# Minibinder interface variants against a DUF2188 domain-containing protein

The starting design was a 69-residue minibinder that laid two helices against a DUF2188 domain-containing protein. All structures and binding effects described here were computed, not measured.

Target sequence: MTYFYSLSTSMGQPQQPQITEETIKIWKHLSEKKHWRIVQLPNGYFQTEHRDPQEEDKWYDVTRRETIKAAEAAIDGSVEHYQKKVDFLKGPKVVKTFK

Starting design: QSLAQQIALIQYYFAQDEQFLLALAAAPEEEDDDPERERERARDREADARSIRRSFMDLLRKAMERAMQ

A model of the two together, with the target as the first chain:
């Protein structure tokens, strides 16, 4: 997987694609584990799902795994991924200062 | 910034994110060299990617429709 970053060295060129407010709302929603669930299908597989941001009774199926442990790992990976996207929106932060 | 350009850029990022997410979420339950099981895992990853792409595009489409109304 490759992430594309453009450092702007010329006027008028974008540094990266614009991120819409709608996309940001989706990222924030998916970054919270409480919006995910695991259901067991009739064939015994564990399906991971996330909730629609506005329709409380609507869920989207995402993955299917043979064990509940693998299903939860898939959710944890998804949540972490979107947490990183949300954290990127906060911009730079000071993590260490020297005195 | 036409709507079509915004959708195209978002689709591009979602496609990259979906494949990254699939790779991150596809934790092996058991490590072995069986080629048949590796083919099964590959098919599962492809099905996951299709599901992830579909759900994200549906969410994005609904959000964009609400924003335009």
């Amino acid at each position: 997987m490759t992430y594309f970053y453009s450092l702007s060295t010329s006027m008028g060129q974008p540094q990266q694609p614009q991120i819409t407010e709608e996309t940001i709302k989706i990222w924030k929603h998916l970054s919270e584990k409480k919006h995910w669930r695991i259901v067991q299908l009739p064939n015994g597989y564990f399906q991971t799902e996330h909730r629609d941001p506005q329709e409380e009774d609507k869920w989207y199926d995402v993955t299917r795994r043979e064990t509940i442990k693998a299903a939860e790992a898939a959710i944890d990976g998804s949540v972490e991924h979107y947490q990183k996207k949300v954290d990127f929106l906060k911009g730079p932060k000071v993590v260490k200062t020297f005195k | 910034q036409s709507l079509a350009q915004q959708i195209a850029l978002i689709q591009y990022y979602f496609a990259q994110d979906e494949q990254f997410l699939l790779a991150l979420a596809a934790a092996p339950e058991e490590e072995d060299d069986d080629p048949e099981r590796e083919r099964e895992r590959a098919r599962d990853r492809e099905a996951d990617a299709r599901s992830i792409r579909r759900s994200f595009m549906d969410l994005l489409r609904k959000a964009m429709e609400r924003a335009m109304q």

Binder helix 1 ran from target P17, T20 and T23 to the target helix bearing H81 and K85. Helix 2 crossed the target strand from Y60 to R65 and reached the loop around target P53. Each variant was compared with the baseline, the best design up to that point.

## Helix 2 and its helix 1 neighbors

S55→H replaced a serine that hydrogen-bonded to target H50 and rested against Y60. Predicted affinity was lower. No reliable pose emerged, but an imidazole ring may have been too bulky for a site that held a small hydroxyl.

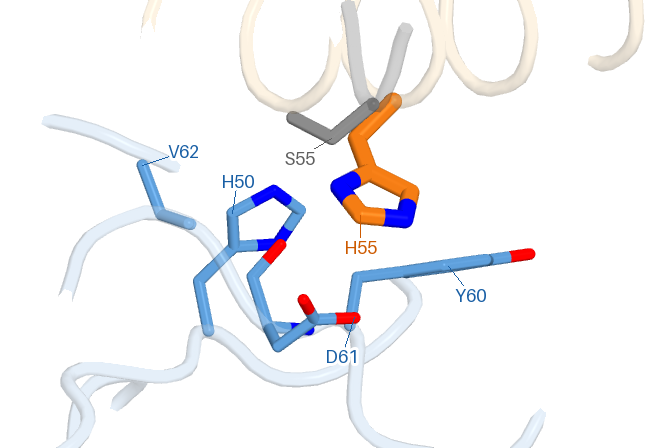
S55→H near target H50, Y60 and V62, with the old side chain gray, the new one orange and target residues blue. Dashes in these pictures mark polar contacts in a single prediction; some don't hold up in repeat predictions, and the text doesn't count them.

Y13→N/D48→S changed a tyrosine lying against target P17 and an aspartate that touched target T63 and formed a salt bridge with R65. The calculation disfavored the pair. The binder could not be placed with confidence, and losing either the ring or the charge could have been responsible.

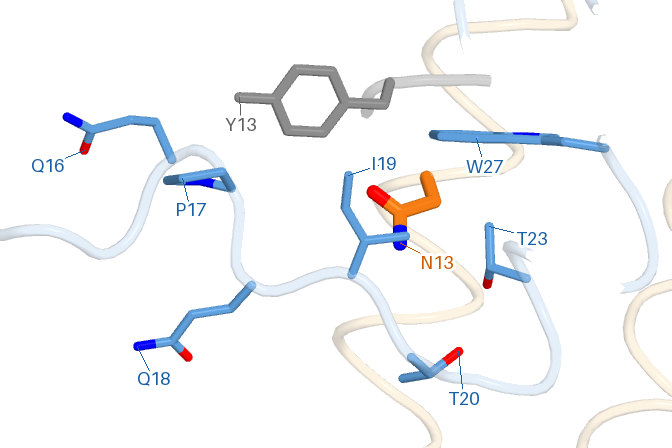
Y13→N beside target P17, I19, T23 and W27.

D48→S/L59→Q combined the same aspartate mutation with one at a leucine nestled among target I26, H50, P53 and Y60. Predicted affinity was about the same, and the baseline stayed. Binder S48 only grazed the strand, while Q59 retained target Y60. The pose shifted, and new contacts from binder F20 and L24 may have offset the losses.

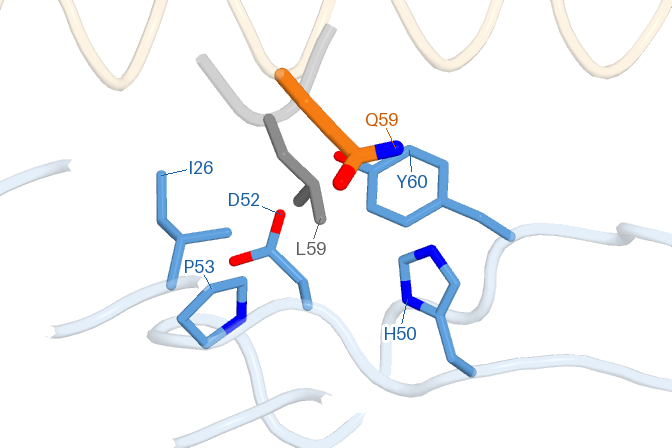
L59→Q among target I26, H50, P53 and Y60.

A63→K put a long, charged side chain where alanine had touched target E22. The result was a predicted loss. With no dependable pose, the cause was uncertain, though crowding might have outweighed any attraction to the glutamate.

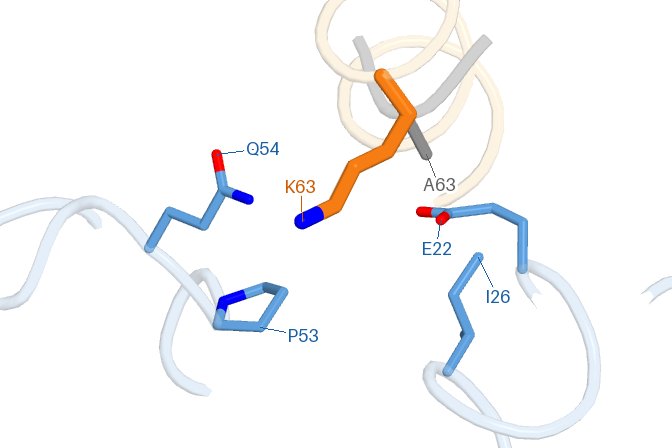
A63→K near target E22, I26, P53 and Q54.

D48→L/L59→I removed the charge paired with target R65 and moved the branch point of the side chain beside target H50 and P53. This was expected to reduce affinity. No trustworthy model of the complex resulted, and the two effects could not be separated.

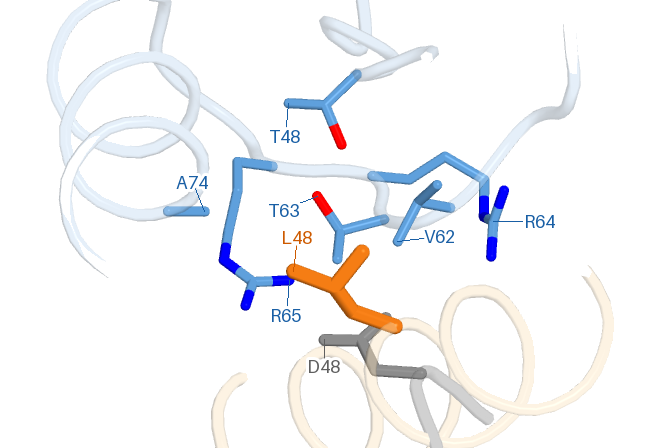
D48→L, laid onto the baseline pose, near target T63, R64 and R65.

D17→G/S51→V altered the salt-bridge partner of target K85 and a serine that touched target V62 and hydrogen-bonded to R64. Predicted affinity fell. The pose was unresolved, but neither new residue could supply those polar side-chain interactions, and glycine tends to destabilize helices.

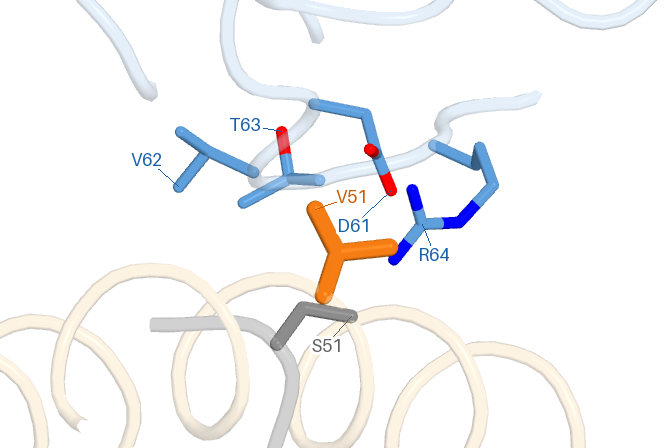
S51→V, laid onto the baseline pose, beside target D61, V62 and R64.

## The surface around target Y45 and E66

D44→M/D58→E replaced one aspartate with no lasting target contact and another that lay against target Y60. The pair gave a large predicted gain and became the baseline. Binder M44 packed against target Y45 and R64, while E58 stayed on Y60. Nearby, binder E40, R41 and A47 picked up target Y45, E66 and R64, respectively, although a few contacts elsewhere disappeared. Methionine plausibly extended the interface by covering the ring and the arginine's aliphatic stem, but neither mutation was tested alone.

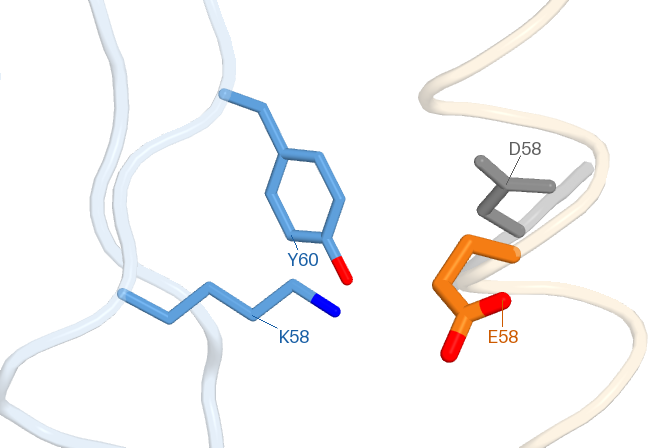
D58→E beside target K58 and Y60.

I10→S/R41→Q changed an isoleucine touching target T20 and the arginine newly paired with target E66. The calculation showed little difference, so neither was kept. In a shifted pose, binder S10 hydrogen-bonded to target T23 and Q41 to E66, perhaps compensating for the lost packing and salt bridge.

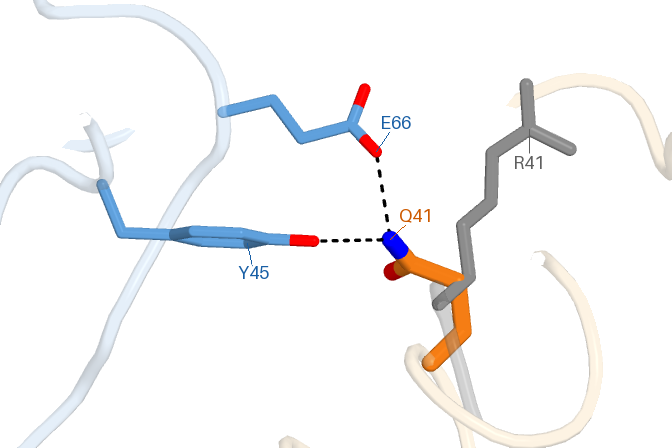
R41→Q near target Y45 and E66, with the old binder laid onto the new pose.

## The target P17–T23 segment and V62

L9→S shortened a leucine that, in this baseline, lay against target Q18 and T20. Predicted affinity was much higher, and the mutation was carried forward. Binder S9 touched target P17 and hydrogen-bonded to the Q18 backbone. Binder Y13 also gained contact with target P17, and binder Q16 bonded to target K85. A small hydroxyl probably suited the loop's exposed backbone better than a bulky hydrocarbon did.

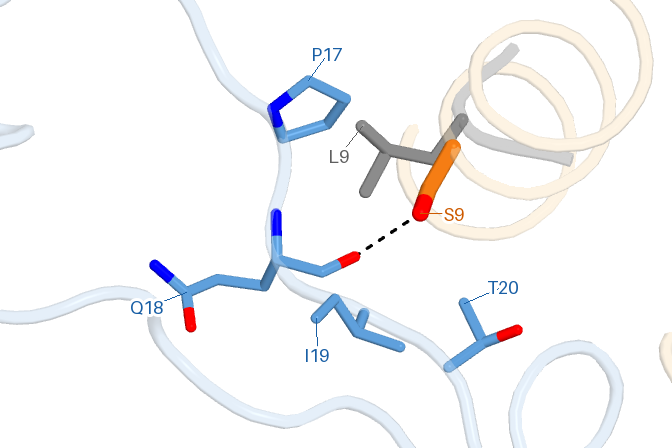
L9→S against target P17, Q18, I19 and T20.

S9→V/I52→M exchanged that backbone-bonded serine along with an isoleucine resting on target V62. The calculation strongly disfavored this variant. Binder M52 still reached V62, but V9 only brushed target F4 and P17, and the shifted pose separated binder I10 from target T20 and E22. Valine's lack of a hydroxyl was a plausible cause, though the methionine may have contributed.

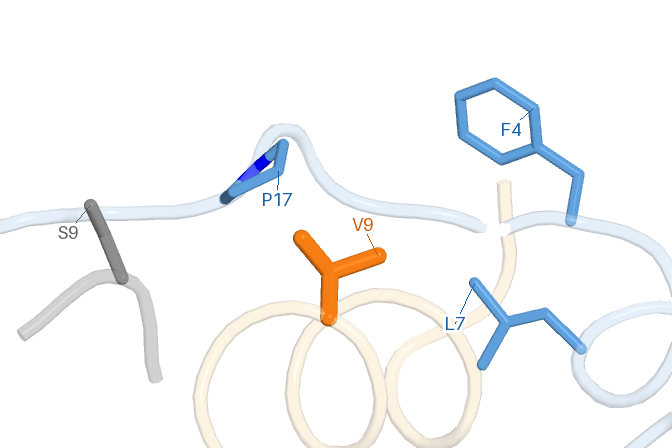
S9→V near target F4, L7 and P17, with the old binder laid onto the new pose.

I10→R introduced a positive charge where isoleucine packed against target T20 and E22. A large predicted loss followed. The arginine formed a salt bridge with E22 but gave up the packing, and binder Y13 lost target T23. An ion pair, which costs desolvation, was apparently a poor substitute here.

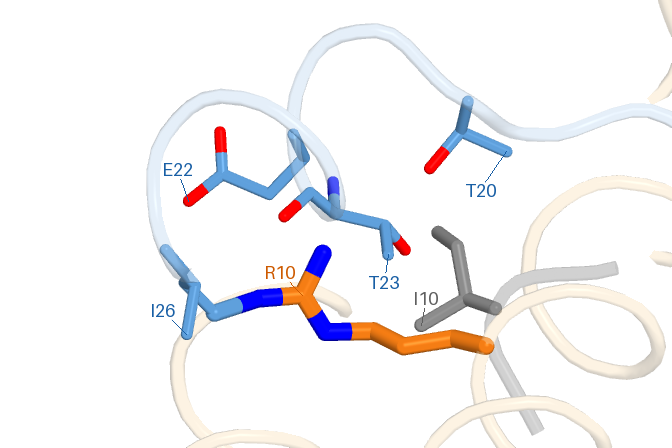
I10→R among target T20, E22, T23 and I26.

Q6→F replaced a glutamine touching target T20. Predicted affinity was essentially unchanged, and glutamine was retained. The ring reached both T20 and E22, but binder R66 lost its packing against target E22, so one contact may simply have been traded for another.

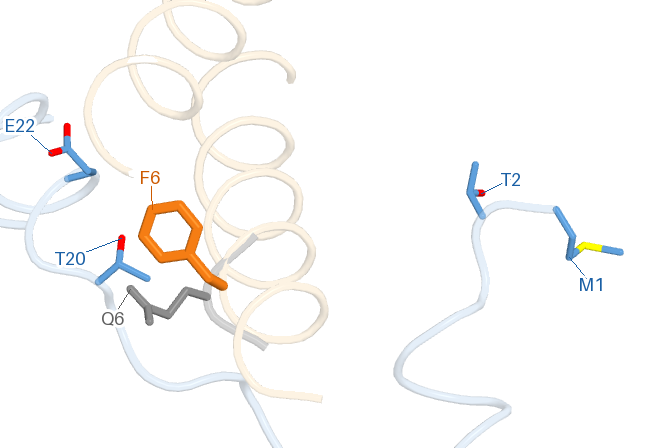
Q6→F beside target T20 and E22.

I52→F enlarged the side chain resting on target V62. It was expected to reduce affinity. The phenylalanine left V62 and scarcely met target Y82, while binder S9 and I10 lost packing contacts. The rigid ring probably fitted poorly and disturbed the seating of helix 1.

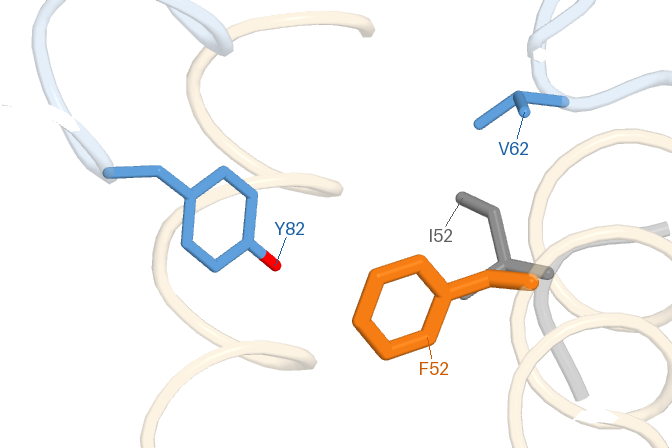
I52→F near target V62 and Y82.

## Along binder helix 1

L24→I reshaped the leucine lying over target G77. The calculation was roughly neutral, leaving the baseline in place. The isoleucine made only glancing contact with target R65, which gained a salt bridge from binder E29, possibly balancing the lost packing.

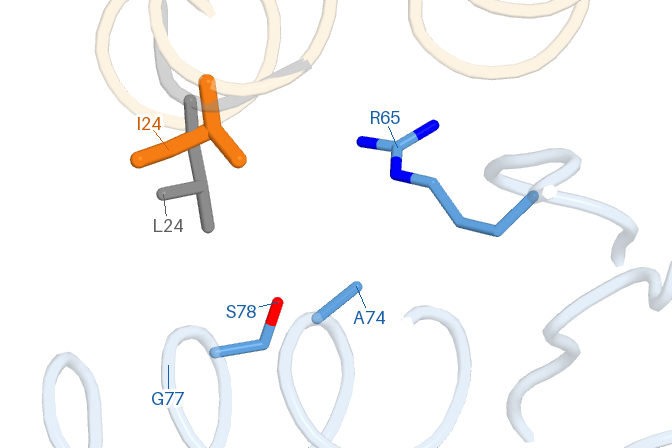
L24→I near target R65, A74, G77 and S78.

Y13→N, now alone, removed a tyrosine that hydrogen-bonded to the target P17 backbone and packed against P17, I19, T23 and W27. Predicted affinity was far lower. Asparagine found a hydrogen bond to the target Q18 backbone but packed only against T23. This suggested that the ring's broad surface mattered beyond its hydrogen bond.

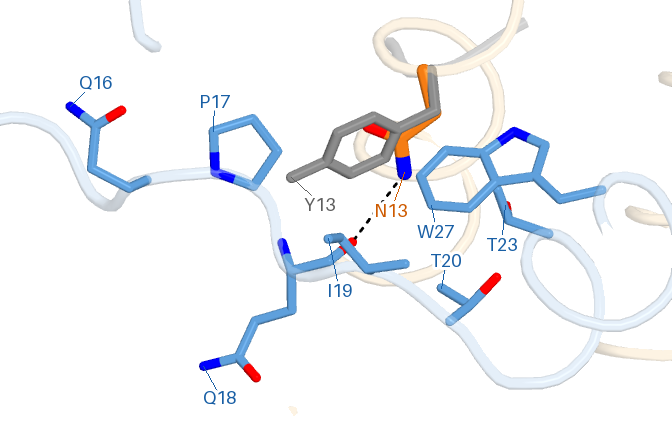
Y13→N among target P17, Q18, I19, T23 and W27.

I10→S/D17→Y changed the isoleucine on target T20 and E22, plus an aspartate that hydrogen-bonded to target W27 and H81, touched Y82 and paired with K85. The predicted loss was large. Binder S10 made no persistent contact, and Y17 lay against target H81 and Y82 without the polar bonds. Because serine at position 10 had been tolerated in an earlier pair, the aspartate's loss seemed the likelier cause, although that baseline differed.

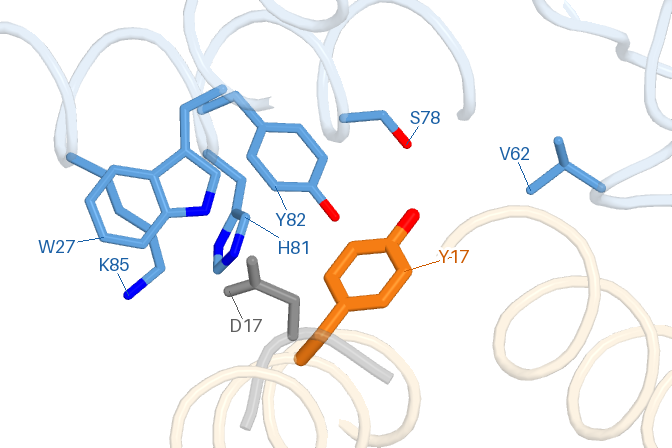
D17→Y among target W27, H81, Y82 and K85.

I10→M placed a longer, unbranched side chain where isoleucine met target T20 and E22. It was expected to enhance affinity and was adopted. Methionine kept both partners, while binder F14, L21 and E29 gained contacts with target T23, S78 and R65, respectively. Its own contacts did not explain the gain, though its flexibility may have let the helix settle.

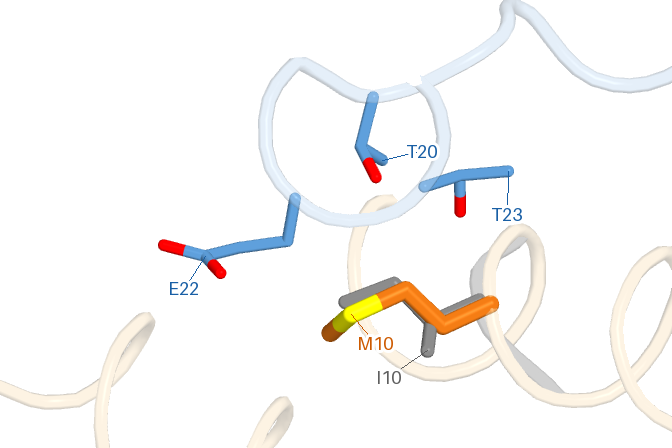
I10→M beside target T20, E22 and T23.

## The interface as a whole

The best design overall carried L9→S/I10→M/D44→M/D58→E, and its predicted affinity was far higher than that of the start.

Final sequence: QSLAQQIASMQYYFAQDEQFLLALAAAPEEEDDDPERERERARMREADARSIRRSFMELLRKAMERAMQ

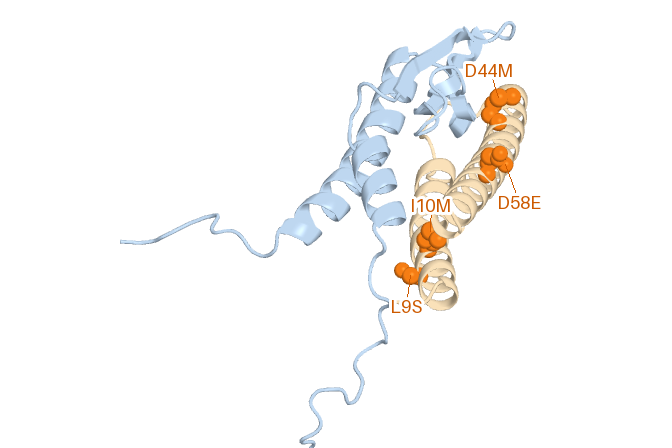
The final complex, with the target pale blue, the binder pale orange and side chains that differ from the start as orange spheres.

On binder helix 1, the predictions favored a small hydroxyl at position 9 for the target Q18 backbone, a flexible nonpolar side chain at 10 over target T20 and E22, and tyrosine at 13 between target P17 and W27. Aspartate at 17 linked target W27, H81 and K85, though it was only mutated in pairs.

On helix 2, they favored methionine at 44 against target Y45 and R64, introduced together with glutamate at 58. They also preferred compact residues further along: isoleucine at 52 on target V62, serine at 55 by target H50 and alanine at 63. Binder D48 and L59 contacted the target but tolerated one joint polar replacement.

The calculations argued against added bulk at binder positions 52, 55 and 63, arginine at 10 and loss of the ring at 13. Paired mutations that made position 9, 48 or 51 nonpolar were also predicted to weaken binding.